Target, a bacterial GIY-YIG domain-containing protein: MGSNPTGVTMQGGTLYILQSQETKKFYVGSTVDLERRLADHKRGNTRTTRIHIPWFLVYTEMFASLKEARTRERQIKKWKSHLRVAEMIDCSAGRAAPTL

Starting nanobody binder, numbered sequentially along the chain: QVQLQESGGGLVQAGGSLRLSCAVSGITVSGRNMYWYRQAPGKQRELVAIILNDGRIIYADSAKGRFTISRDNTKNTVYLQMDNLKPEDTAVYYCNAYYRLEHYWGQGTQVTVSS

Co-folded model of the target and the binder:
């Protein structure tokens, strides 16, 4: 159990979405370690986000596993719709969506 | 309409503390990512801290161990407790929310740390 002795688990997967400050494009990713992945993006180590620095972290969703987070990532990427991604982010903060 | 208003800045000696507040109207802070940024003269605006919609917190390296972000959902307010302040923390501090494709910023509050 790494450096988190308080019972907070670092297992599972996180879906996350970044938005470019300059281009407004979204980057959708998933990871087992959100802080490490965000550090990689900040340093420009992730090819896709390197040319659109700086990025804002605008959304996260937690899952029991990386596999589930990857599945969610693929679902969102299939939308190919900036507006639909933005609407999902806006609706997550306090409005119950129908469960599917 | 969404409005953010920062307060609590001021002049403080190195090693001192300040607590910044961001009063929010037009949207709830509950269940939403909320951000603190800062901008020093001649520098780009930089992230200081995020409180995520699920309650997890992310700090910039410069803030870790000295700053604490929190929120009070009943007052619809976000806080930044800043301890052990250093001259390099001198900046205008901004609260930010992302809502409906827009970033909303407050007007900022000046923090000045003297040695």
């Amino acid at each position: 159990m790494g450096s988190n002795p308080t019972g907070v688990t670092m297992q599972g997967g996180t879906l996350y979405i970044l938005q470019s400050q300059e281009t407004k494009k979204f980057y959708v990713g998933s990871t087992v370690d959100l802080e490490r992945r965000l550090a990689d993006h900040k340093r420009g180590n992730t090819r896709t986000t390197r040319i659109h620095i700086p990025w804002f972290l605008v959304y996260t969703e937690m899952f029991a596993s990386l596999k589930e987070a990857r599945t969610r990532e693929r679902q969102i990427k299939k939308w190919k719709s900036h507006l639909r991604v933005a609407e999902m982010i806006d609706c997550s903060a306090g409005r119950a969506a129908p469960t599917l | 309409q969404v409005q953010l208003q920062e307060s609590g800045g001021g002049l403080v000696q190195a090693g001192g503390s300040l607590r910044l507040s961001c009063a929010v109207s037009g949207i709830t802070v509950s269940g939403r990512n909320m951000y603190w940024y800062r901008q020093a003269p001649g520098k780009q605006r930089e992230l200081v801290a995020i409180i995520l919609n699920d309650g997890r917190i992310i700090y910039a390296d410069s803030a870790k161990g000295r700053f604490t972000i929190s929120r009070d959902n009943t007052k619809n307010t976000v806080y930044l407790q800043m301890d052990n302040l250093k001259p390099e923390d001198t900046a205008v501090y901004y609260c930010n929310a992302y809502y409906r494709l827009e970033h909303y910023w407050g007007q900022g509050t000046q923090v000045t740390v003297s040695s």

All structures and binding outcomes described here come from computation, and none was measured in an experiment.

## Design 1: I58L and R100K

Making I58L in CDR2 and R100K in CDR3 left predicted affinity essentially unchanged. The leucine kept contact with target L34 but exchanged L38 for E35 on the same helix. K100, like the arginine, only grazed target D90. The starting sequence remained the template.

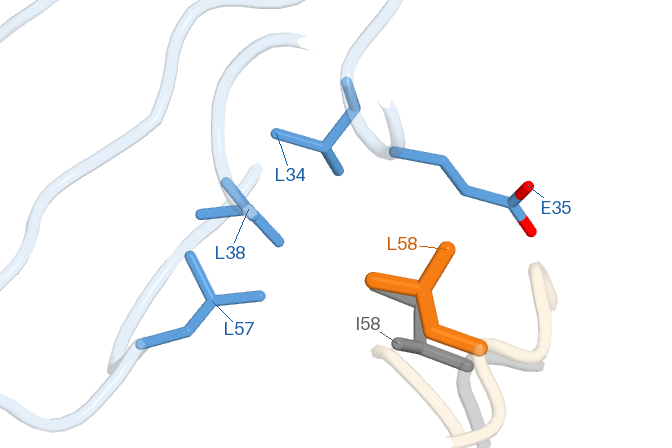
I58L near target L34, E35 and L38, with the old side chain in gray, the new one in orange and target residues in blue. Only one of the repeated predictions is pictured each time, with dashes for its possible hydrogen bonds; a bond that most other predictions lack is treated as absent in the text.

## Design 2: I57K and I58L

The predicted effect of I57K with I58L, both in CDR2, was neutral. I57 had brushed target E35, but the lysine found no stable partner despite its complementary charge. L58 again lay against target L34 and E35. The pose shifted, and binder I50 lost target L57. Neither substitution was kept.

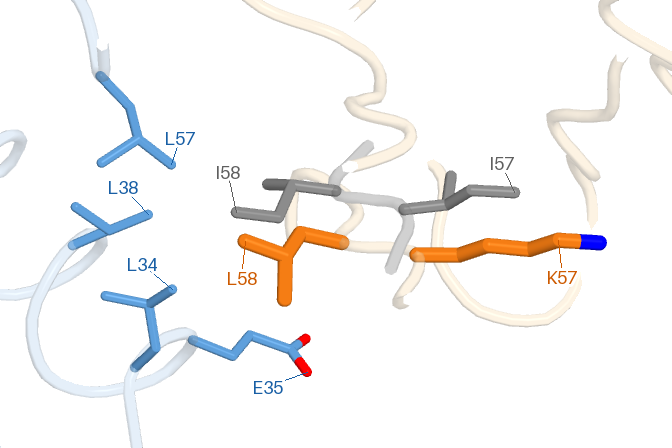
I57K and I58L with target L34, E35, L38 and L57.

## Design 3: N33V and R100K

With N33V in CDR1 and R100K, predicted affinity was much higher. N33 had only skimmed target strand residues L57 to Y59, whereas valine settled against V58, plausibly a better match for that nonpolar side chain. K100 formed a backbone hydrogen bond to target D90. Binder Y35 also gained target F56, and binder N53 met target Y59 and hydrogen-bonded to the T60 backbone, although I50 lost target L57.

R100K had been part of a neutral pair in design 1, but neither substitution was tested alone. Both entered the template.

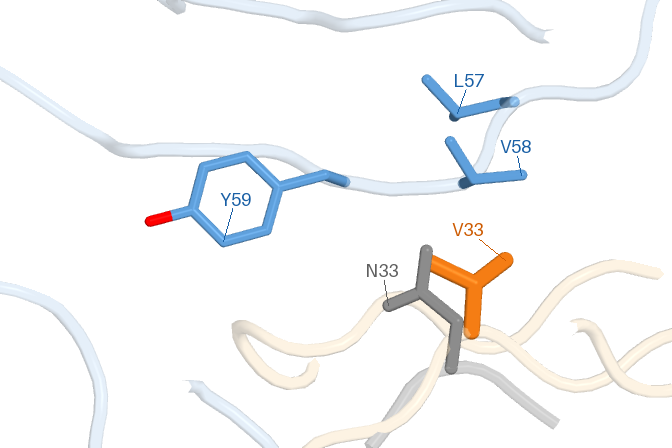
N33V beside target L57, V58 and Y59.

## Design 4: Y35W and Y98F

Y35W in CDR1 and Y98F in CDR3 were expected neither to help nor to hurt. W35 kept target F56 and added V58, but gave up the tyrosine's hydrogen bond to the L57 backbone. F98 retained target Q19, V58 and I89 and added F26, suggesting that the hydroxyl was dispensable. Binder L101 lost its backbone hydrogen bond to target Q19. The template stayed as it was.

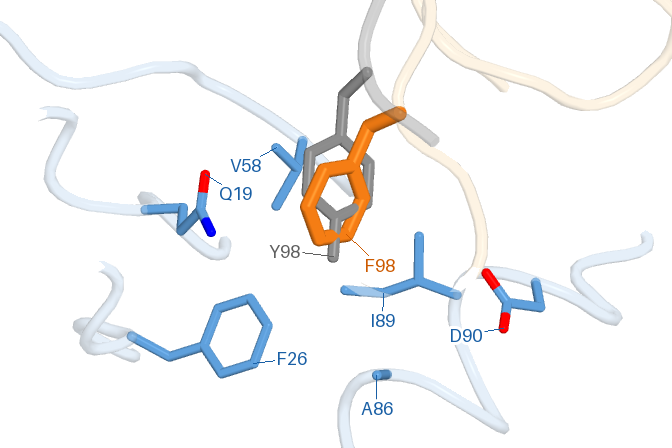
Y98F among target Q19, F26, V58 and I89.

## Design 5: Y35M and H103Q

The design carrying Y35M and, in CDR3, H103Q was expected to be a stronger binder. Methionine gave up the hydrogen bond to the target L57 backbone and rested against F56 and L57. Q103 preserved the histidine's hydrogen bond to target Q19 and its contact with F56, while losing Q21.

Binder I50 regained target L57, and binder L52 moved from L57 to target L34 and T60. A flexible methionine may have let CDR2 settle differently, though the two contributions could not be separated. This became the template.

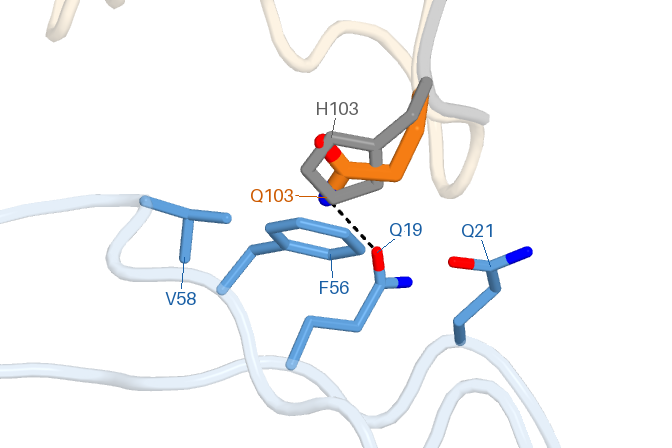
H103Q with target Q19, Q21 and F56.

## Design 6: G31N and M35Y

Combining G31N with the reversion M35Y, both in CDR1, had no clear predicted effect. N31 leaned on target A93, which glycine had scarcely reached. Y35 recovered its hydrogen bond to the target L57 backbone, while the contacts that binder I50 and L52 had gained in design 5 disappeared. These changes may have offset each other, and the template retained G31 and M35.

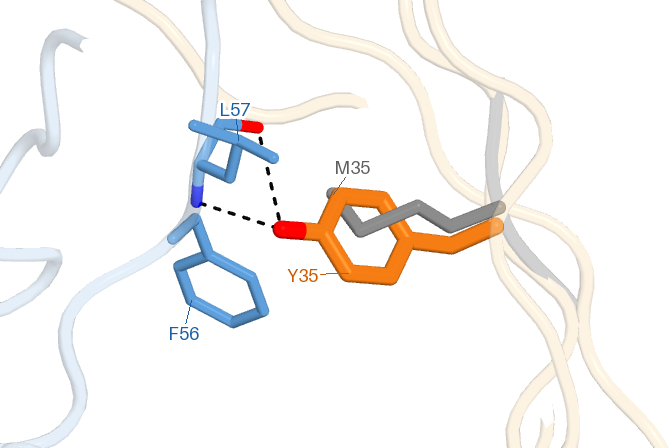
M35Y next to target F56 and L57.

## Design 7: M35L and D54E

Predicted affinity held steady with M35L and the CDR2 substitution D54E. Leucine lost target F56 and only brushed L57. The longer E54 kept the hydrogen bond to target T60 and also reached M62, perhaps compensating. Neither was carried forward.

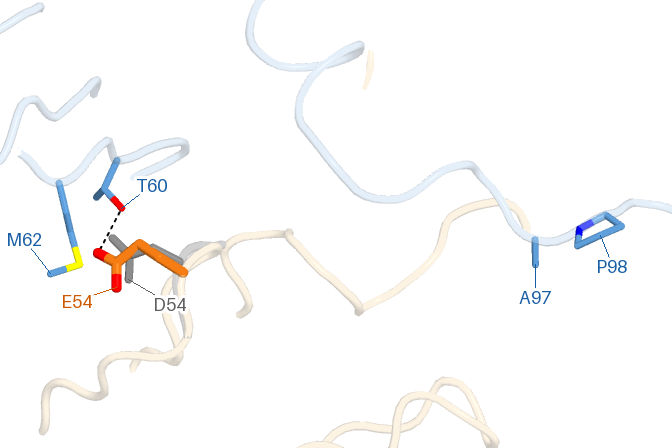
D54E near target T60 and M62.

## Design 8: Y59W and L101F

Y59W in CDR2 and L101F in CDR3 gave a binder expected to match the template. Binder position 59 stayed marginal to target E35. F101 kept the backbone hydrogen bond to target Q19 and the contacts with F26, H82 and A86, and extended to L83, so the site appeared to have room for a ring. Binder D54 lost its hydrogen bond to target T60. The pair was set aside.

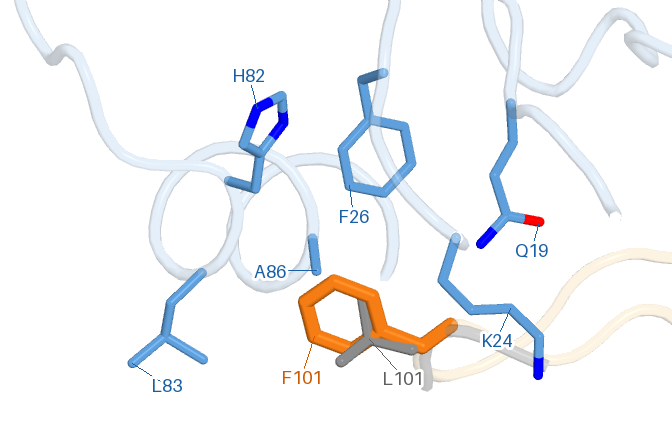
L101F among target Q19, F26, H82, L83 and A86.

## Design 9: S30Y and Y98W

The predicted effect of S30Y in CDR1 with Y98W was strongly negative. S30 had grazed target A93, while Y30 reached A96 and A97. W98 kept the tyrosine's partners, added target A86 and D90, and hydrogen-bonded to Q19. However, binder L101 and Q103 both lost their hydrogen bonds to Q19, and I50 lost target L57. The bulky indole may have disturbed its CDR3 neighbors. Both substitutions were dropped.

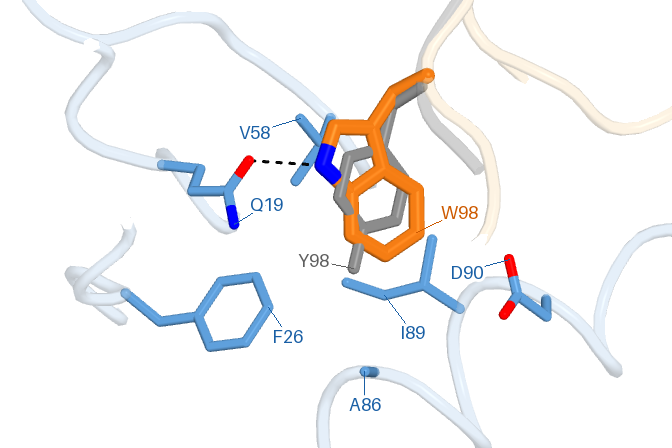
Y98W with target Q19, F26, V58, A86, I89 and D90.

## Design 10: R56I and Y98R

R56I in CDR2 together with Y98R was expected to hurt severely. No reliable pose emerged, so the new contacts were unknown. In the template, R56 had hydrogen-bonded to target T14 and lain against M62, and isoleucine has no side-chain donor. Arginine at 98 would bring charge to the largely nonpolar patch of target F26, V58 and I89. Either could have contributed, and neither was kept.

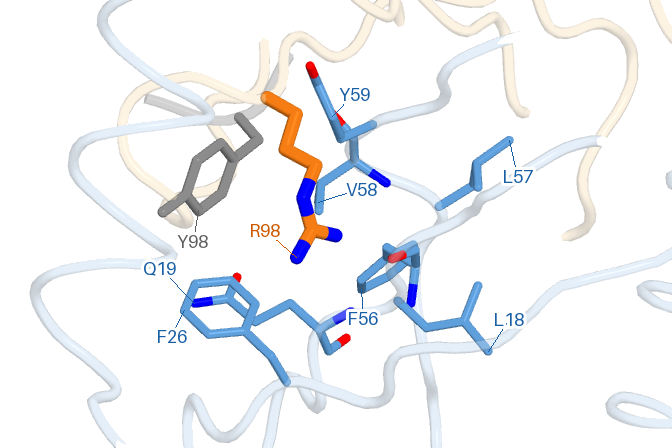
Y98R laid onto the template's pose, near target Q19, F26 and V58.

## Design 11: D54V and G55F

Predicted affinity was lower with D54V and G55F in CDR2. Valine traded the hydrogen bond to target T60 for contact with M62, and F55, like glycine, had no lasting partner. Binder R56 also lost its hydrogen bond to target T14. Replacing glycine may have strained the loop, and the template was retained.

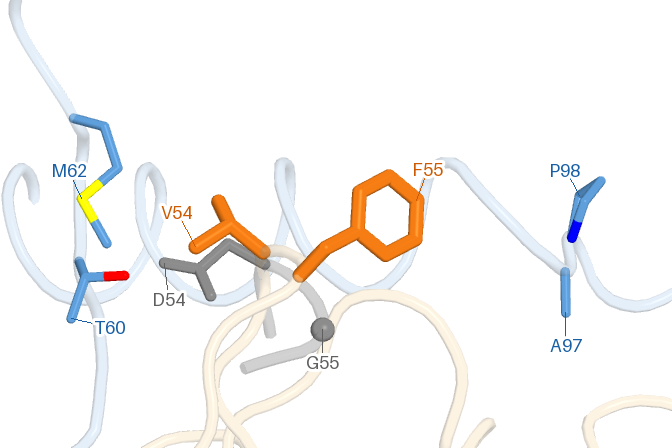
D54V and G55F near target T60 and M62.

## Design 12: V33P and Y98F

V33P with Y98F was expected to make a much weaker binder. Proline kept target L57 and V58 and added Y59, while F98 matched the tyrosine's contacts. Binder K100 gained contact with target D90, and binder D61 was no longer close to the like-charged target E35. Against that, M35 lost target F56 and D54 lost its hydrogen bond to target T60. Because F98 had been tolerated in design 4, backbone restriction by proline was the likelier cause. The pair was discarded.

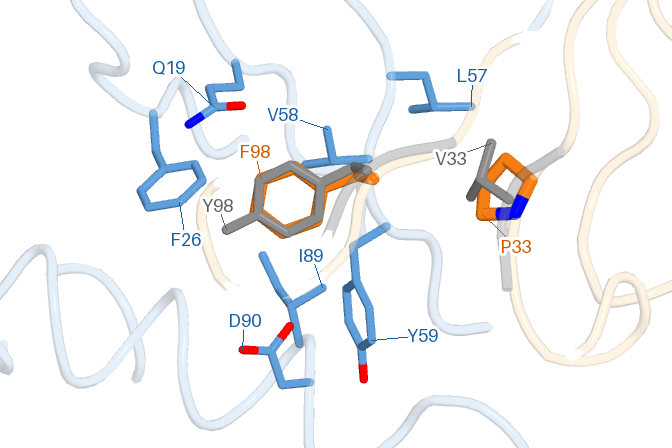
V33P and Y98F with target F26, L57, V58, Y59 and I89.

## Design 13: I58V and L101F

Pairing I58V with L101F made little difference to predicted affinity. The smaller valine kept target E35 but no longer reached L34. As in design 8, F101 added target L83 and binder D54 lost its hydrogen bond to target T60. The template was unchanged.

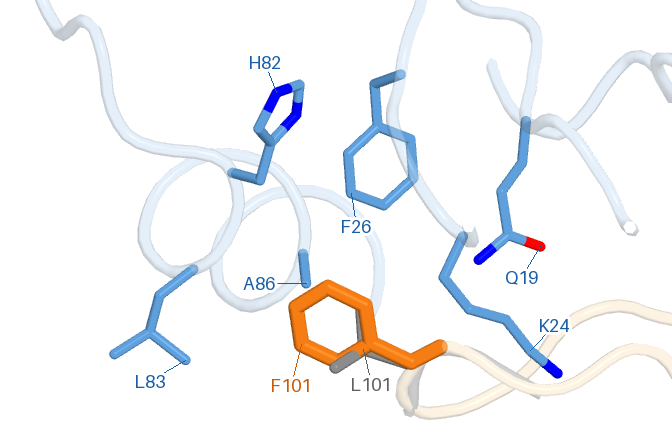
L101F beside target F26, H82, L83 and A86.

## Design 14: S30R and Y98T

For S30R with Y98T, the predicted effect was negative. R30, like serine, hardly met target A93. Threonine retained only target V58, losing Q19, F26 and I89, and was probably too short to span them. Binder L101 gained contact with target Q19, but Q103 lost its hydrogen bond there. Binder L52 shifted from target L34 to L57, which I50 lost. Neither substitution was adopted.

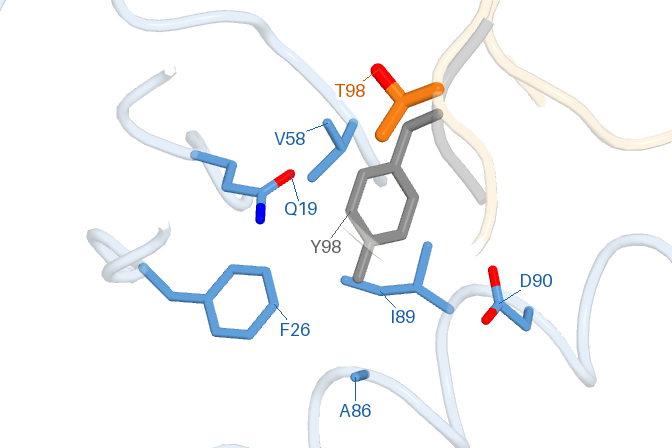
Y98T with target Q19, F26, V58 and I89.

## Design 15: N53R and Y98R

Predicted affinity was far lower with N53R in CDR2 and Y98R. The complex could not be modelled with confidence. N53 had fitted against target Y59 and hydrogen-bonded to both the backbone and side chain of T60, a geometry that a long arginine would probably not reproduce. Y98R was shared with design 10, making it a suspect, though it was never isolated. The template stood.

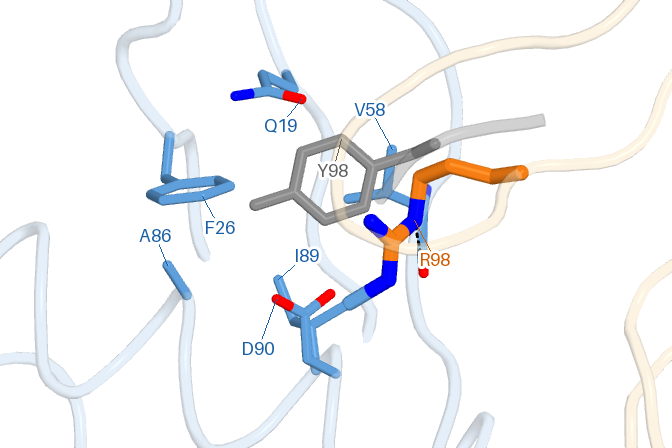
Y98R near target Q19, F26, V58 and I89.

## Design 16: S30Q and Y98I

S30Q and Y98I were expected to hurt considerably. Q30 stayed at the fringe of target A93. Like threonine, I98 reached only target V58, suggesting that hydrophobicity could not replace the ring's shape. Binder M35 lost target F56, Y99 lost target D90, and L52 moved from target L34 to L57. The pair was not kept.

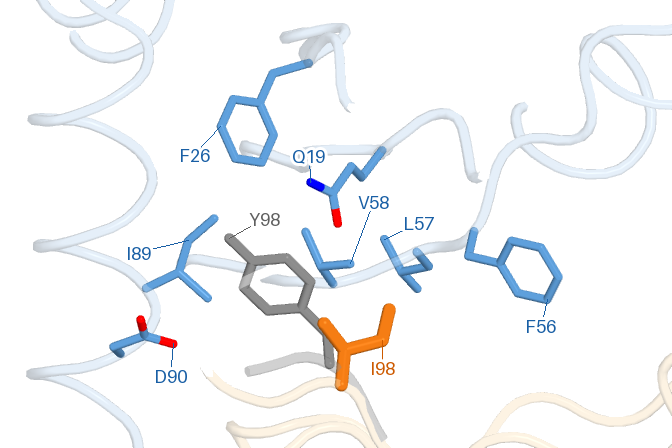
Y98I among target Q19, F26, V58 and I89.

## Design 17: D54G and R56K

The predicted effect of D54G with R56K was negligible. Glycine had no stable target contact, and lysine kept target M62 but lost T14. The hydrogen bonds to target T60 and T14 from these positions therefore seemed dispensable, so their loss alone was unlikely to explain design 11. The template kept D54 and R56.

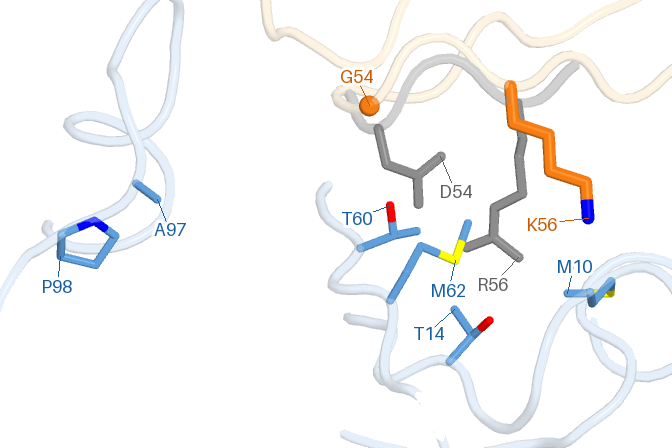
D54G and R56K near target T14, T60 and M62.

## Design 18: M35W and Y99K

With M35W and the CDR3 substitution Y99K, the binder was expected to be much weaker. W35 kept target F56 and L57 and added a hydrogen bond to the L57 backbone, while binder I50 lost L57. K99 only grazed target D90, against which the tyrosine had rested, and formed no salt bridge. W35 had been tolerated on an earlier template in design 4, pointing tentatively to the loss of Y99. Both were dropped.

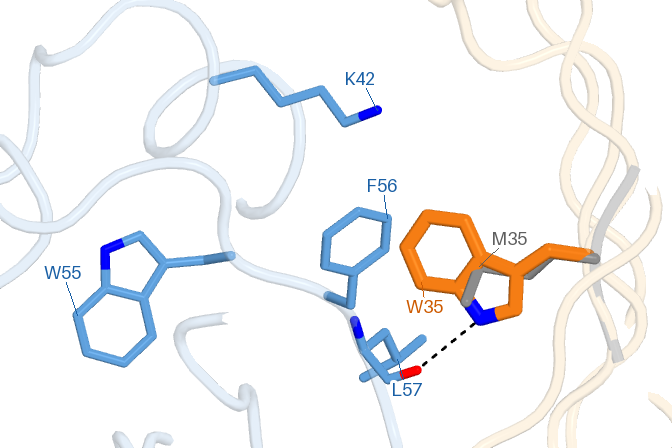
M35W beside target F56 and L57.

## Design 19: V33P and E102D

V33P with E102D in CDR3 lowered predicted affinity. D102 preserved the salt bridge to target K24. Proline kept target V58 but lost L57, and binder M35 again lost target F56, as in design 12, consistent with proline disturbing CDR1. Neither was carried forward.

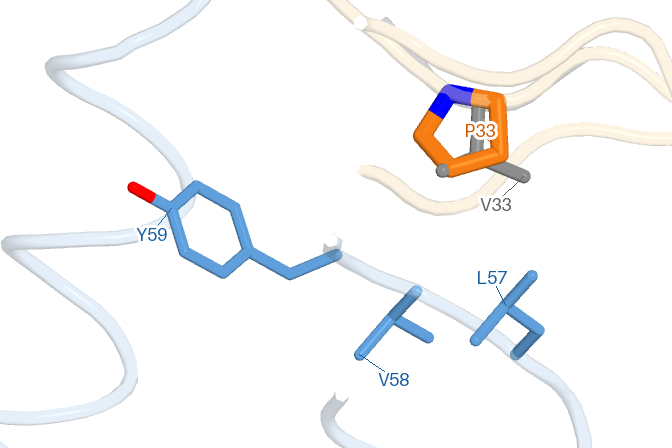
V33P with target L57, V58 and Y59.

## Final design

Design 5 was the best overall, carrying N33V, Y35M, R100K and H103Q. Its predicted affinity was much higher than that of the starting nanobody, and its interface was modelled with confidence.

Final sequence: QVQLQESGGGLVQAGGSLRLSCAVSGITVSGRVMMWYRQAPGKQRELVAIILNDGRIIYADSAKGRFTISRDNTKNTVYLQMDNLKPEDTAVYYCNAYYKLEQYWGQGTQVTVSS

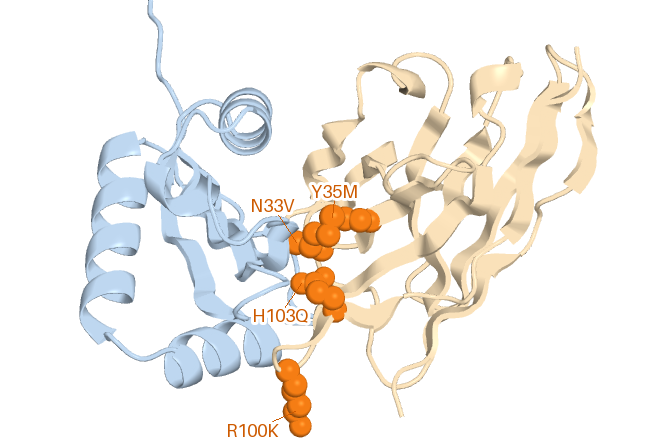
The final complex, with the target in pale blue, the binder in pale orange and side chains that differ from the start as orange spheres.

## What the predictions favor

The predictions favored nonpolar coverage of the target strand from F56 to V58, supplied by binder V33, M35 and I50 with framework Y37 and W105. Position 35 also accepted tyrosine or leucine. At binder position 98, tyrosine or phenylalanine best spanned target Q19, F26, V58 and I89, while leucine or phenylalanine at 101 covered target F26, H82 and A86.

Polar contacts surrounded this core. Binder N53 hydrogen-bonded to target T60, Q103 and the L101 backbone to target Q19, and the K100 backbone to target D90, beside binder Y99. Binder E102 and framework K64 formed salt bridges with target K24 and E35, respectively. Binder positions 54 and 56 to 59 tolerated several substitutions without predicted gain.

Since substitutions were always paired, the cautions remain inferences. The predictions disfavored proline at binder position 33, and tryptophan, arginine or short branched side chains at 98. With less evidence, they also argued against replacing N53 with arginine, Y99 with lysine, or D54 and G55 together with hydrophobic residues.